# Side-chain substitutions in a minibinder against a UspA domain-containing protein

The target is a UspA domain-containing protein from Betaproteobacteria.

Target sequence: MKILVAVDGSKFSLHAVKYAAKLVAGLQSGPHSITLICVHDDTGLNHAKSFVGKAAVADYLREVCEKELKPARKLLEAAGIRHDMVERTGHVAKEILDCAGKGKFDLVVLGSKGRGAIADLLIGSVAQRVLAAARQPVLLVK

Starting binder sequence: MSRAQIEHFKRQLRGIRRIAKRQLRERIARLESGEETAPEGAGAAIAAARARIVLVDIAVELMIEALDQ

Here is the predicted structure of the unmutated complex.
Amino acid sequence: MKILVAVDGSKFSLHAVKYAAKLVAGLQSGPHSITLICVHDDTGLNHAKSFVGKAAVADYLREVCEKELKPARKLLEAAGIRHDMVERTGHVAKEILDCAGKGKFDLVVLGSKGRGAIADLLIGSVAQRVLAAARQPVLLVK
Amino acid sequence: MSRAQIEHFKRQLRGIRRIAKRQLRERIARLESGEETAPEGAGAAIAAARARIVLVDIAVELMIEALDQ
């Protein structure tokens, strides 16, 4: 079973990783894996790329992704779960959906909310967009 | 844009400035040590890199100010 889990450094995304790890641990023997995807929205950074250079922008985004992925990676390593990581830039929901389709994932796992969550909002905008367009089953973790 | 989005972009711009300046300073160090060479000569390449550090600061400040408009 191939599971895609979205990570953005929030407690919600880490809960999603923990739950995905529990699912894999409960499955029978076989090739199961978790792919962590970290997407950074680079909307509004096009002018920065022109003035400062694409390399500096790319290195910054990679640095942020590495920090956000670290707790999730450590959790999966400690659990002995087969995993890899994918870093993307662009529109968050679109990049998650593209990765899920092209990678032929069986399940997409998200936190119900993301970084900057509003307490009154039941489901964040990324989760809503992924639910609306995903062809795979989507699991939202509170 | 929301205030949260504006503050997010400002943090991104400040982080990008930090990395760009670090990369330029590391290149200056390589040129000074002879680890890197430049066709225009090390002195000219170092002067250009120092000028770019100043330009990066100016450009990032202008972009941050534009977000407050």

Nothing here rests on measurement; every structure and outcome is a computed prediction.

## 1. Positions 52 and 60

The first trial makes Arg52Phe + Val60Phe in the binder's second helix. Arg52 has no stable contact, and Val60 only grazes target Val52. Modelled in complex, the variant is seemingly a stronger binder and becomes the working design. Phe52 meets target Phe51, and Phe60 reaches target Ala48 and Val52. The rings probably cover this hydrophobic patch better, although their contributions cannot be separated.

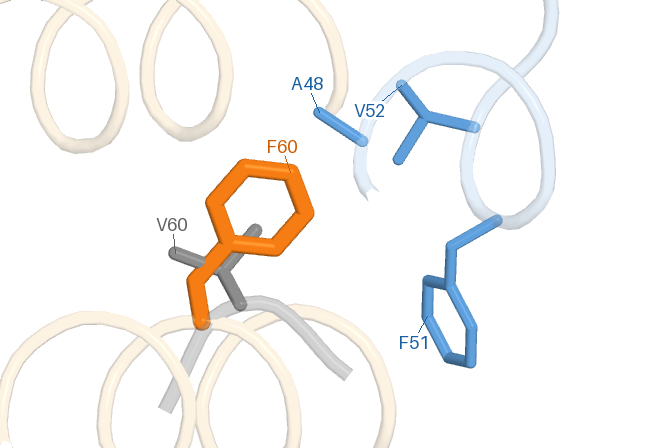
Val60Phe beside target Ala48, Phe51 and Val52, with the old side chain gray, the new one orange and target residues blue. Dashes in these pictures mark polar contacts in a single prediction; some don't hold up in repeat predictions, and the text doesn't count them.

## 2. Positions 20 and 63

Ala20Val + Met63Tyr alters a first-helix contact with target Val52 and a second-helix contact with target His47. The pair is predicted to leave binding about as tight, and the working design stands. Val20 keeps its partner, whereas Tyr63 hardly reaches target His47. The added bulk apparently offers no net benefit.

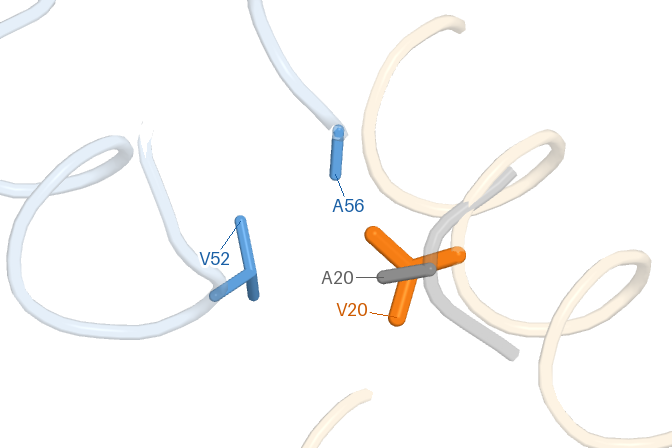
Ala20Val near target Val52 and Ala56.

## 3. Positions 12 and 19

Gln12Asn + Ile19Phe changes the first helix, where Gln12 touches target Leu45 and Tyr60, and Ile19 touches target Asp59 and Tyr60. The predicted outcome is a gain of affinity, and both substitutions are retained. Asn12 exchanges target Tyr60 for a hydrogen bond to the backbone of target Asp41, while Phe19 extends to target Glu63. Either may offset the polar contacts lost by binder Arg18 and Gln23.

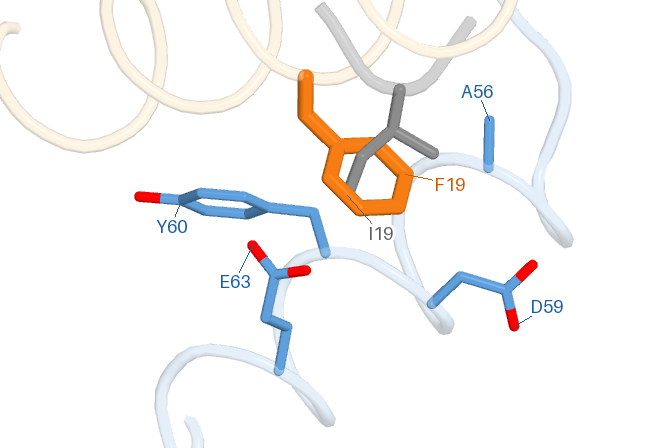
Ile19Phe with target Ala56, Asp59, Tyr60 and Glu63.

## 4. Positions 55 and 63

In Leu55Trp + Met63His, the original leucine skims target Phe51, and the methionine lies against target His47, Ala48 and Phe51. Modelled binding is weaker than in the working design, which is kept. Trp55 engages target Phe51, but binder Val56 loses it, and His63 misses target Ala48. The bulky indole may displace a useful contact, or histidine may fit less well than flexible methionine.

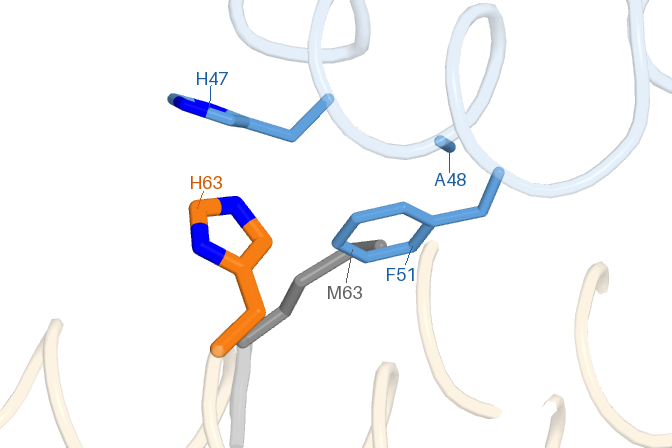
Met63His with target His47, Ala48 and Phe51.

## 5. Positions 12, 19 and 23

Asn12Gln + Phe19Ile + Gln23Arg reverses the third trial's substitutions, at the contacts with target Asp41 and Tyr60, and replaces a glutamine now lacking a stable partner. The modelled variant appears to be a stronger binder and is adopted. Arg23 forms a salt bridge with target Asp59 and rests against target Ala55 and Ala56. It is the only difference from the first trial's design, so it accounts for the advance since then, probably by pairing charges.

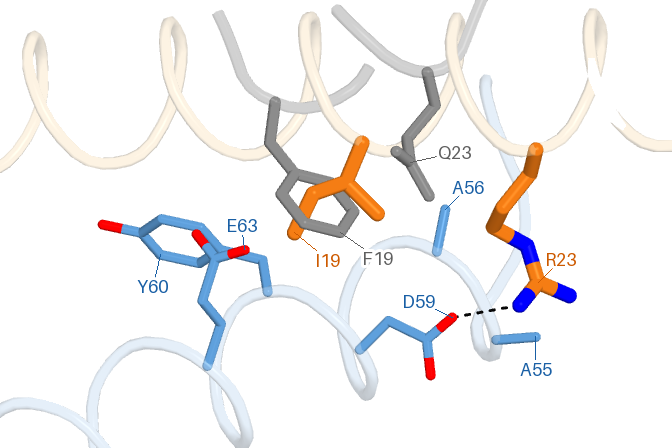
Phe19Ile and Gln23Arg with target Ala55, Ala56, Asp59, Tyr60 and Glu63.

## 6. Positions 52 and 56

Phe52Tyr + Val56Met changes two residues touching target Phe51; the valine also touches target Val52. The pair is expected to leave binding far looser and is discarded. Tyr52 hydrogen-bonds to the backbone of target Phe51, and Met56 retains only target Val52. A hydrogen bond seems a poor replacement for nonpolar cover of that ring.

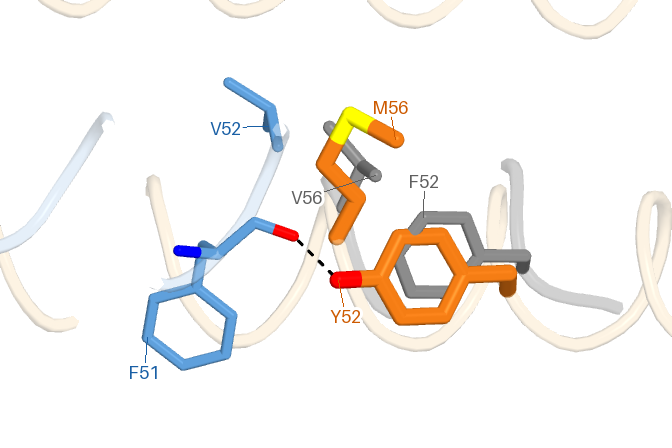
Val56Met and Phe52Tyr with target Phe51 and Val52.

## 7. Positions 16, 22 and 60

Ile16Leu + Arg22Trp + Phe60Ala involves both helices. Ile16 sits among target Leu45, Ala48, Val57 and Tyr60, Arg22 brushes target Glu63, and Phe60 covers target Ala48 and Val52. A large loss of affinity is predicted, and the working design is unchanged. The complex cannot be modelled reliably, so the new contacts are unknown. Disturbing two hydrophobic anchors together is a plausible cause.

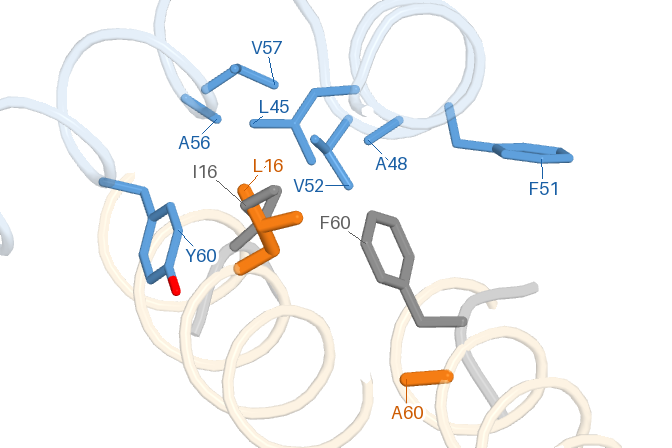
Ile16Leu and Phe60Ala with target Leu45, Ala48, Phe51, Val52 and Tyr60.

## 8. Positions 22 and 23

Arg22Asp + Arg23Lys replaces one arginine at the fringe of target Glu63 and another bridging to target Asp59. Computed binding is weaker than in the working design, and neither substitution is kept. Lys23 preserves the bridge but loses target Ala55, and Asp22 finds no lasting partner. A carboxylate near this acidic surface is likely unfavorable.

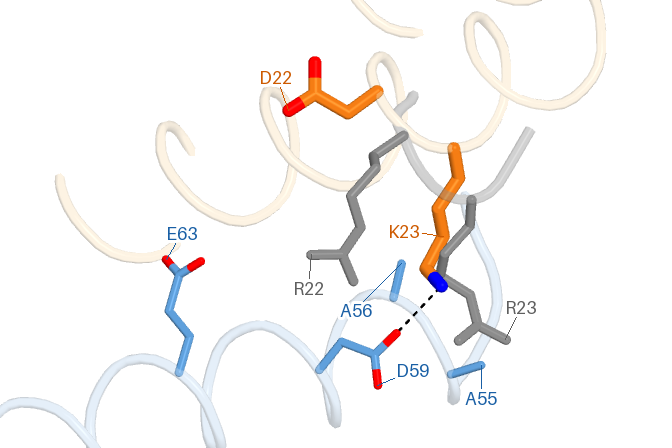
Arg23Lys and Arg22Asp with target Ala55, Ala56, Asp59 and Glu63.

## 9. Positions 12 and 23

Gln12Met + Arg23Gln changes the residue against target Leu45 and Tyr60, together with the partner of target Asp59. In the model, the variant is seemingly a weaker binder and is set aside. Met12 keeps both neighbors, while Gln23 offers a hydrogen bond in place of the salt bridge. The missing charge is the likelier cause, consistent with the fifth trial.

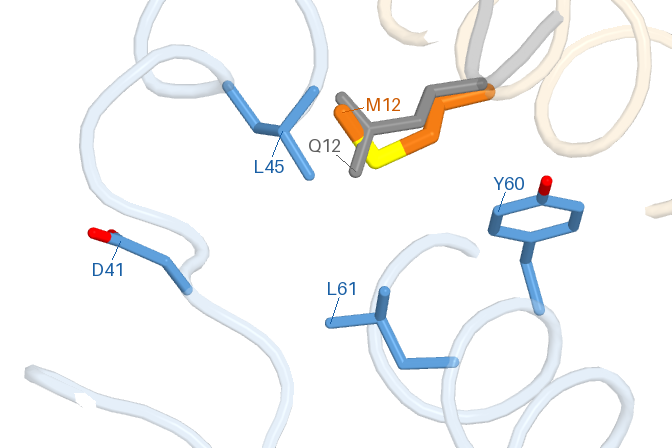
Gln12Met with target Asp41, Leu45, Tyr60 and Leu61.

## 10. Positions 56 and 60

Val56Thr + Phe60Val alters the residues covering target Ala48, Phe51 and Val52. The pair is predicted to leave binding much less tight and is not retained. Thr56 makes only marginal contact, and Val60 makes none that persists. A more polar side chain and a smaller one presumably leave the hydrophobic patch poorly buried.

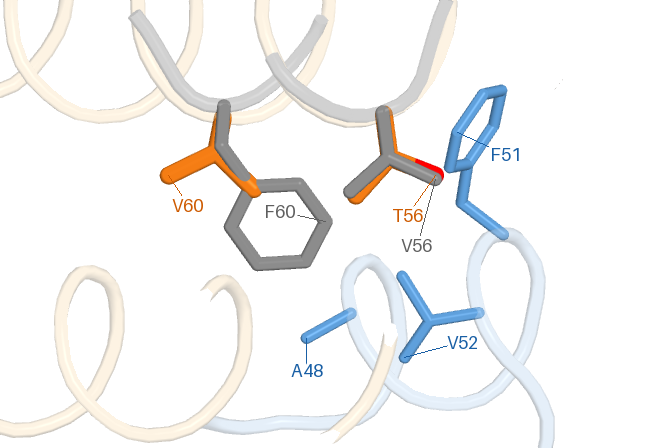
Val56Thr and Phe60Val with target Ala48, Phe51 and Val52.

## 11. Positions 8 and 12

In His8Glu + Gln12Leu, the histidine lightly touches target Arg115, and the glutamine meets target Leu45 and Tyr60. The prediction is a large loss of affinity, so the working design stays. Glu8 forms a salt bridge with target Arg115, Leu12 keeps both neighbors, and binder Ile19 loses target Glu63. These contacts do not explain so large a decline.

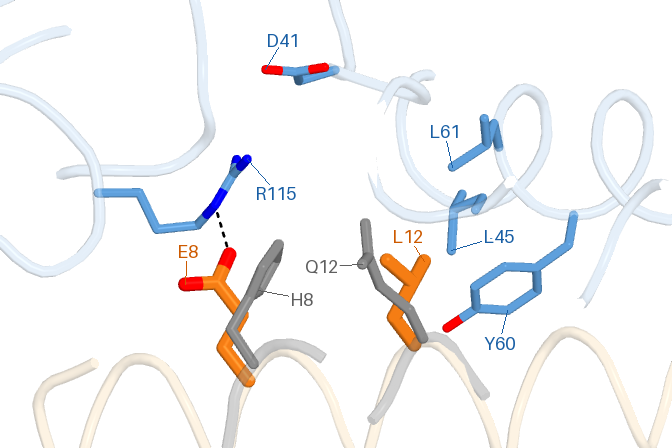
Gln12Leu and His8Glu with target Asp41, Leu45, Tyr60 and Arg115.

## 12. Positions 11, 19 and 52

Arg11Phe + Ile19Ser + Phe52Met replaces a marginal neighbor of target Tyr60, a residue spanning target Ala56, Asp59, Tyr60 and Glu63, and a partner of target Phe51. Modelled binding is weaker than in the working design, and the variant is dropped. Phe11 remains marginal and Met52 keeps its partner, but Ser19 scarcely reaches the target. Serine is probably too small here.

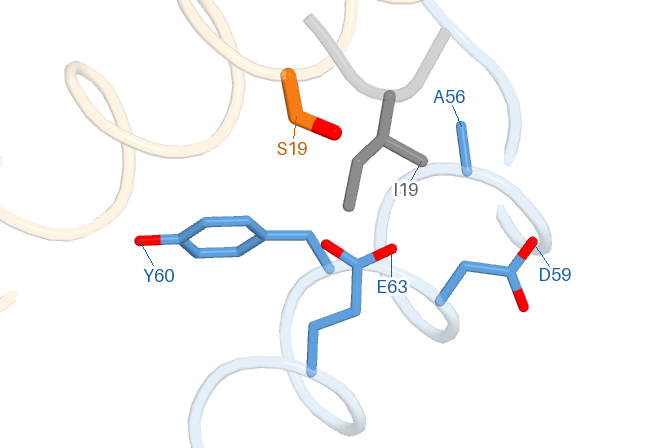
Ile19Ser with target Ala56, Asp59, Tyr60 and Glu63.

## 13. Positions 11, 16 and 19

Arg11Leu + Ile16Leu + Ile19Lys changes three residues around target Tyr60, which only the isoleucines contact closely. The modelled variant appears to be a far weaker binder and is not adopted. Leu11 stays peripheral, and Leu16 loses target Leu45 and Ala48. Lys19 bridges to target Glu63 as binder Arg18 loses that same bridge. Packing seems to be surrendered for little electrostatic return.

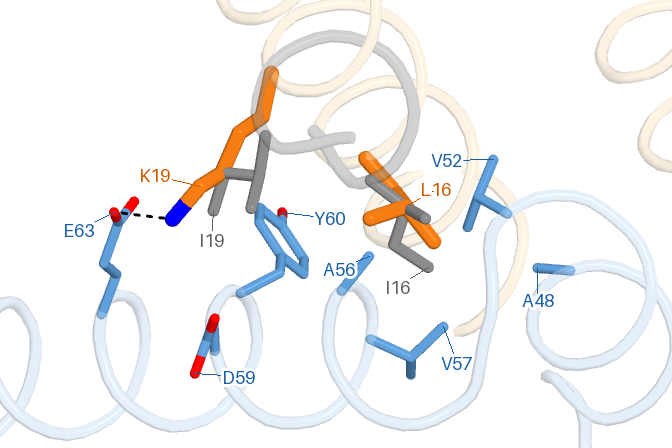
Ile16Leu and Ile19Lys with target Ala48, Val57, Tyr60 and Glu63.

## 14. Positions 12 and 19

Gln12Leu + Ile19Phe revisits the contacts with target Leu45 and Tyr60 and with the target helix from Ala56 to Glu63. The pair is predicted to tighten binding and enters the working design. Leu12 lies against target Leu45 and Leu61, and Phe19 keeps the isoleucine's partners. Binder His8, Phe9 and Leu13 gain contacts with the target loop from Asp41 to Leu45, suggesting better seating of the first helix. Leu12 is thus tolerated here, which casts suspicion on Glu8 in the eleventh trial, although position 19 also differs.

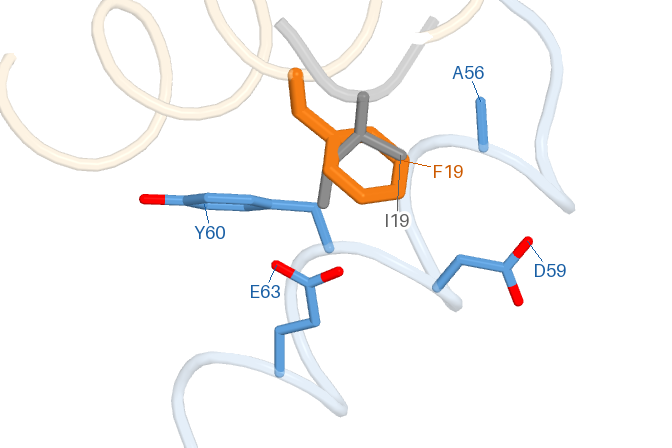
Ile19Phe with target Ala56, Asp59, Tyr60 and Glu63.

## 15. Positions 5 and 23

Gln5Asn + Arg23Met replaces a faint contact with target Asp41 and the salt bridge to target Asp59. A loss of affinity is predicted, and the working design is kept. Neither new residue holds a contact, and binder His8 loses its hydrogen bond to target Asp41. Removing the charge at position 23 again seems costly.

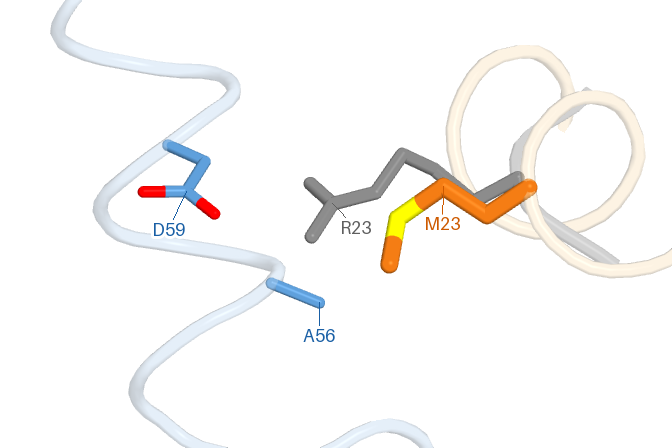
Arg23Met with target Ala56 and Asp59.

## 16. Positions 16 and 19

Ile16Leu + Phe19Ile changes the contacts with target Leu45 and Val57 and with target Ala56, Asp59 and Glu63, respectively; both residues also touch target Tyr60. Computed binding is far weaker than in the working design, and the pair is discarded. Each retains only target Tyr60, and binder Arg22 and Arg23 lose their salt bridges. Since Ile19 serves well in earlier designs, leucine's different branching at position 16 is the likelier fault.

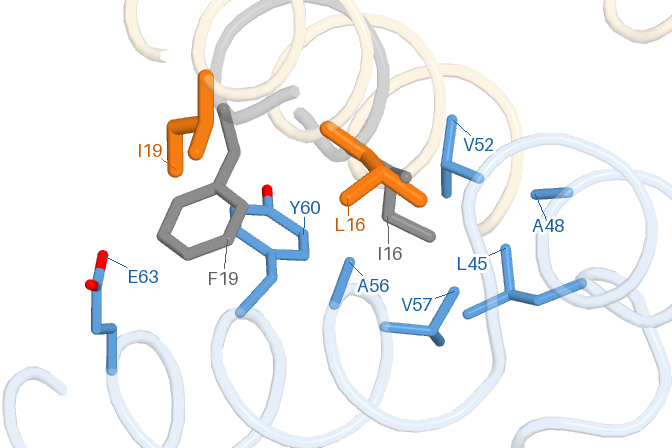
Ile16Leu and Phe19Ile with target Leu45, Ala56, Val57, Tyr60 and Glu63.

## What the predictions favor

The best design comes from the fourteenth trial and carries Gln12Leu + Ile19Phe + Gln23Arg + Arg52Phe + Val60Phe. It is predicted to bind far better than the starting design, with a confidently modelled interface.

Final binder sequence: MSRAQIEHFKRLLRGIRRFAKRRLRERIARLESGEETAPEGAGAAIAAARAFIVLVDIAFELMIEALDQ

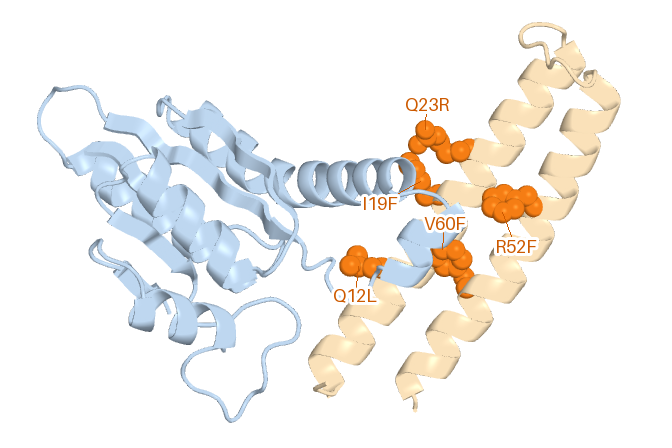
The final complex, with the target pale blue, the binder pale orange and side chains that differ from the start as orange spheres.

The predictions favor two hydrophobic contact areas edged by positive charge. On the first helix, binder Phe9, Leu12, Leu13 and Ile16 gather around target Leu45, while Ile16 and a large nonpolar residue at 19, phenylalanine in the best design, meet target Tyr60. On the second, binder Phe52, Val56, Phe60 and Met63 cover target Ala48, Phe51 and Val52. Binder Arg23 pairs with target Asp59, the best-supported single preference, and Arg22 pairs with target Glu63.

The predictions discourage leucine at binder position 16, small side chains at 19 or 60, acids at 8 or 22, and neutral residues at 23, although most were tried only alongside other substitutions. Trading nonpolar packing for a new hydrogen bond or salt bridge is generally not favored against this target.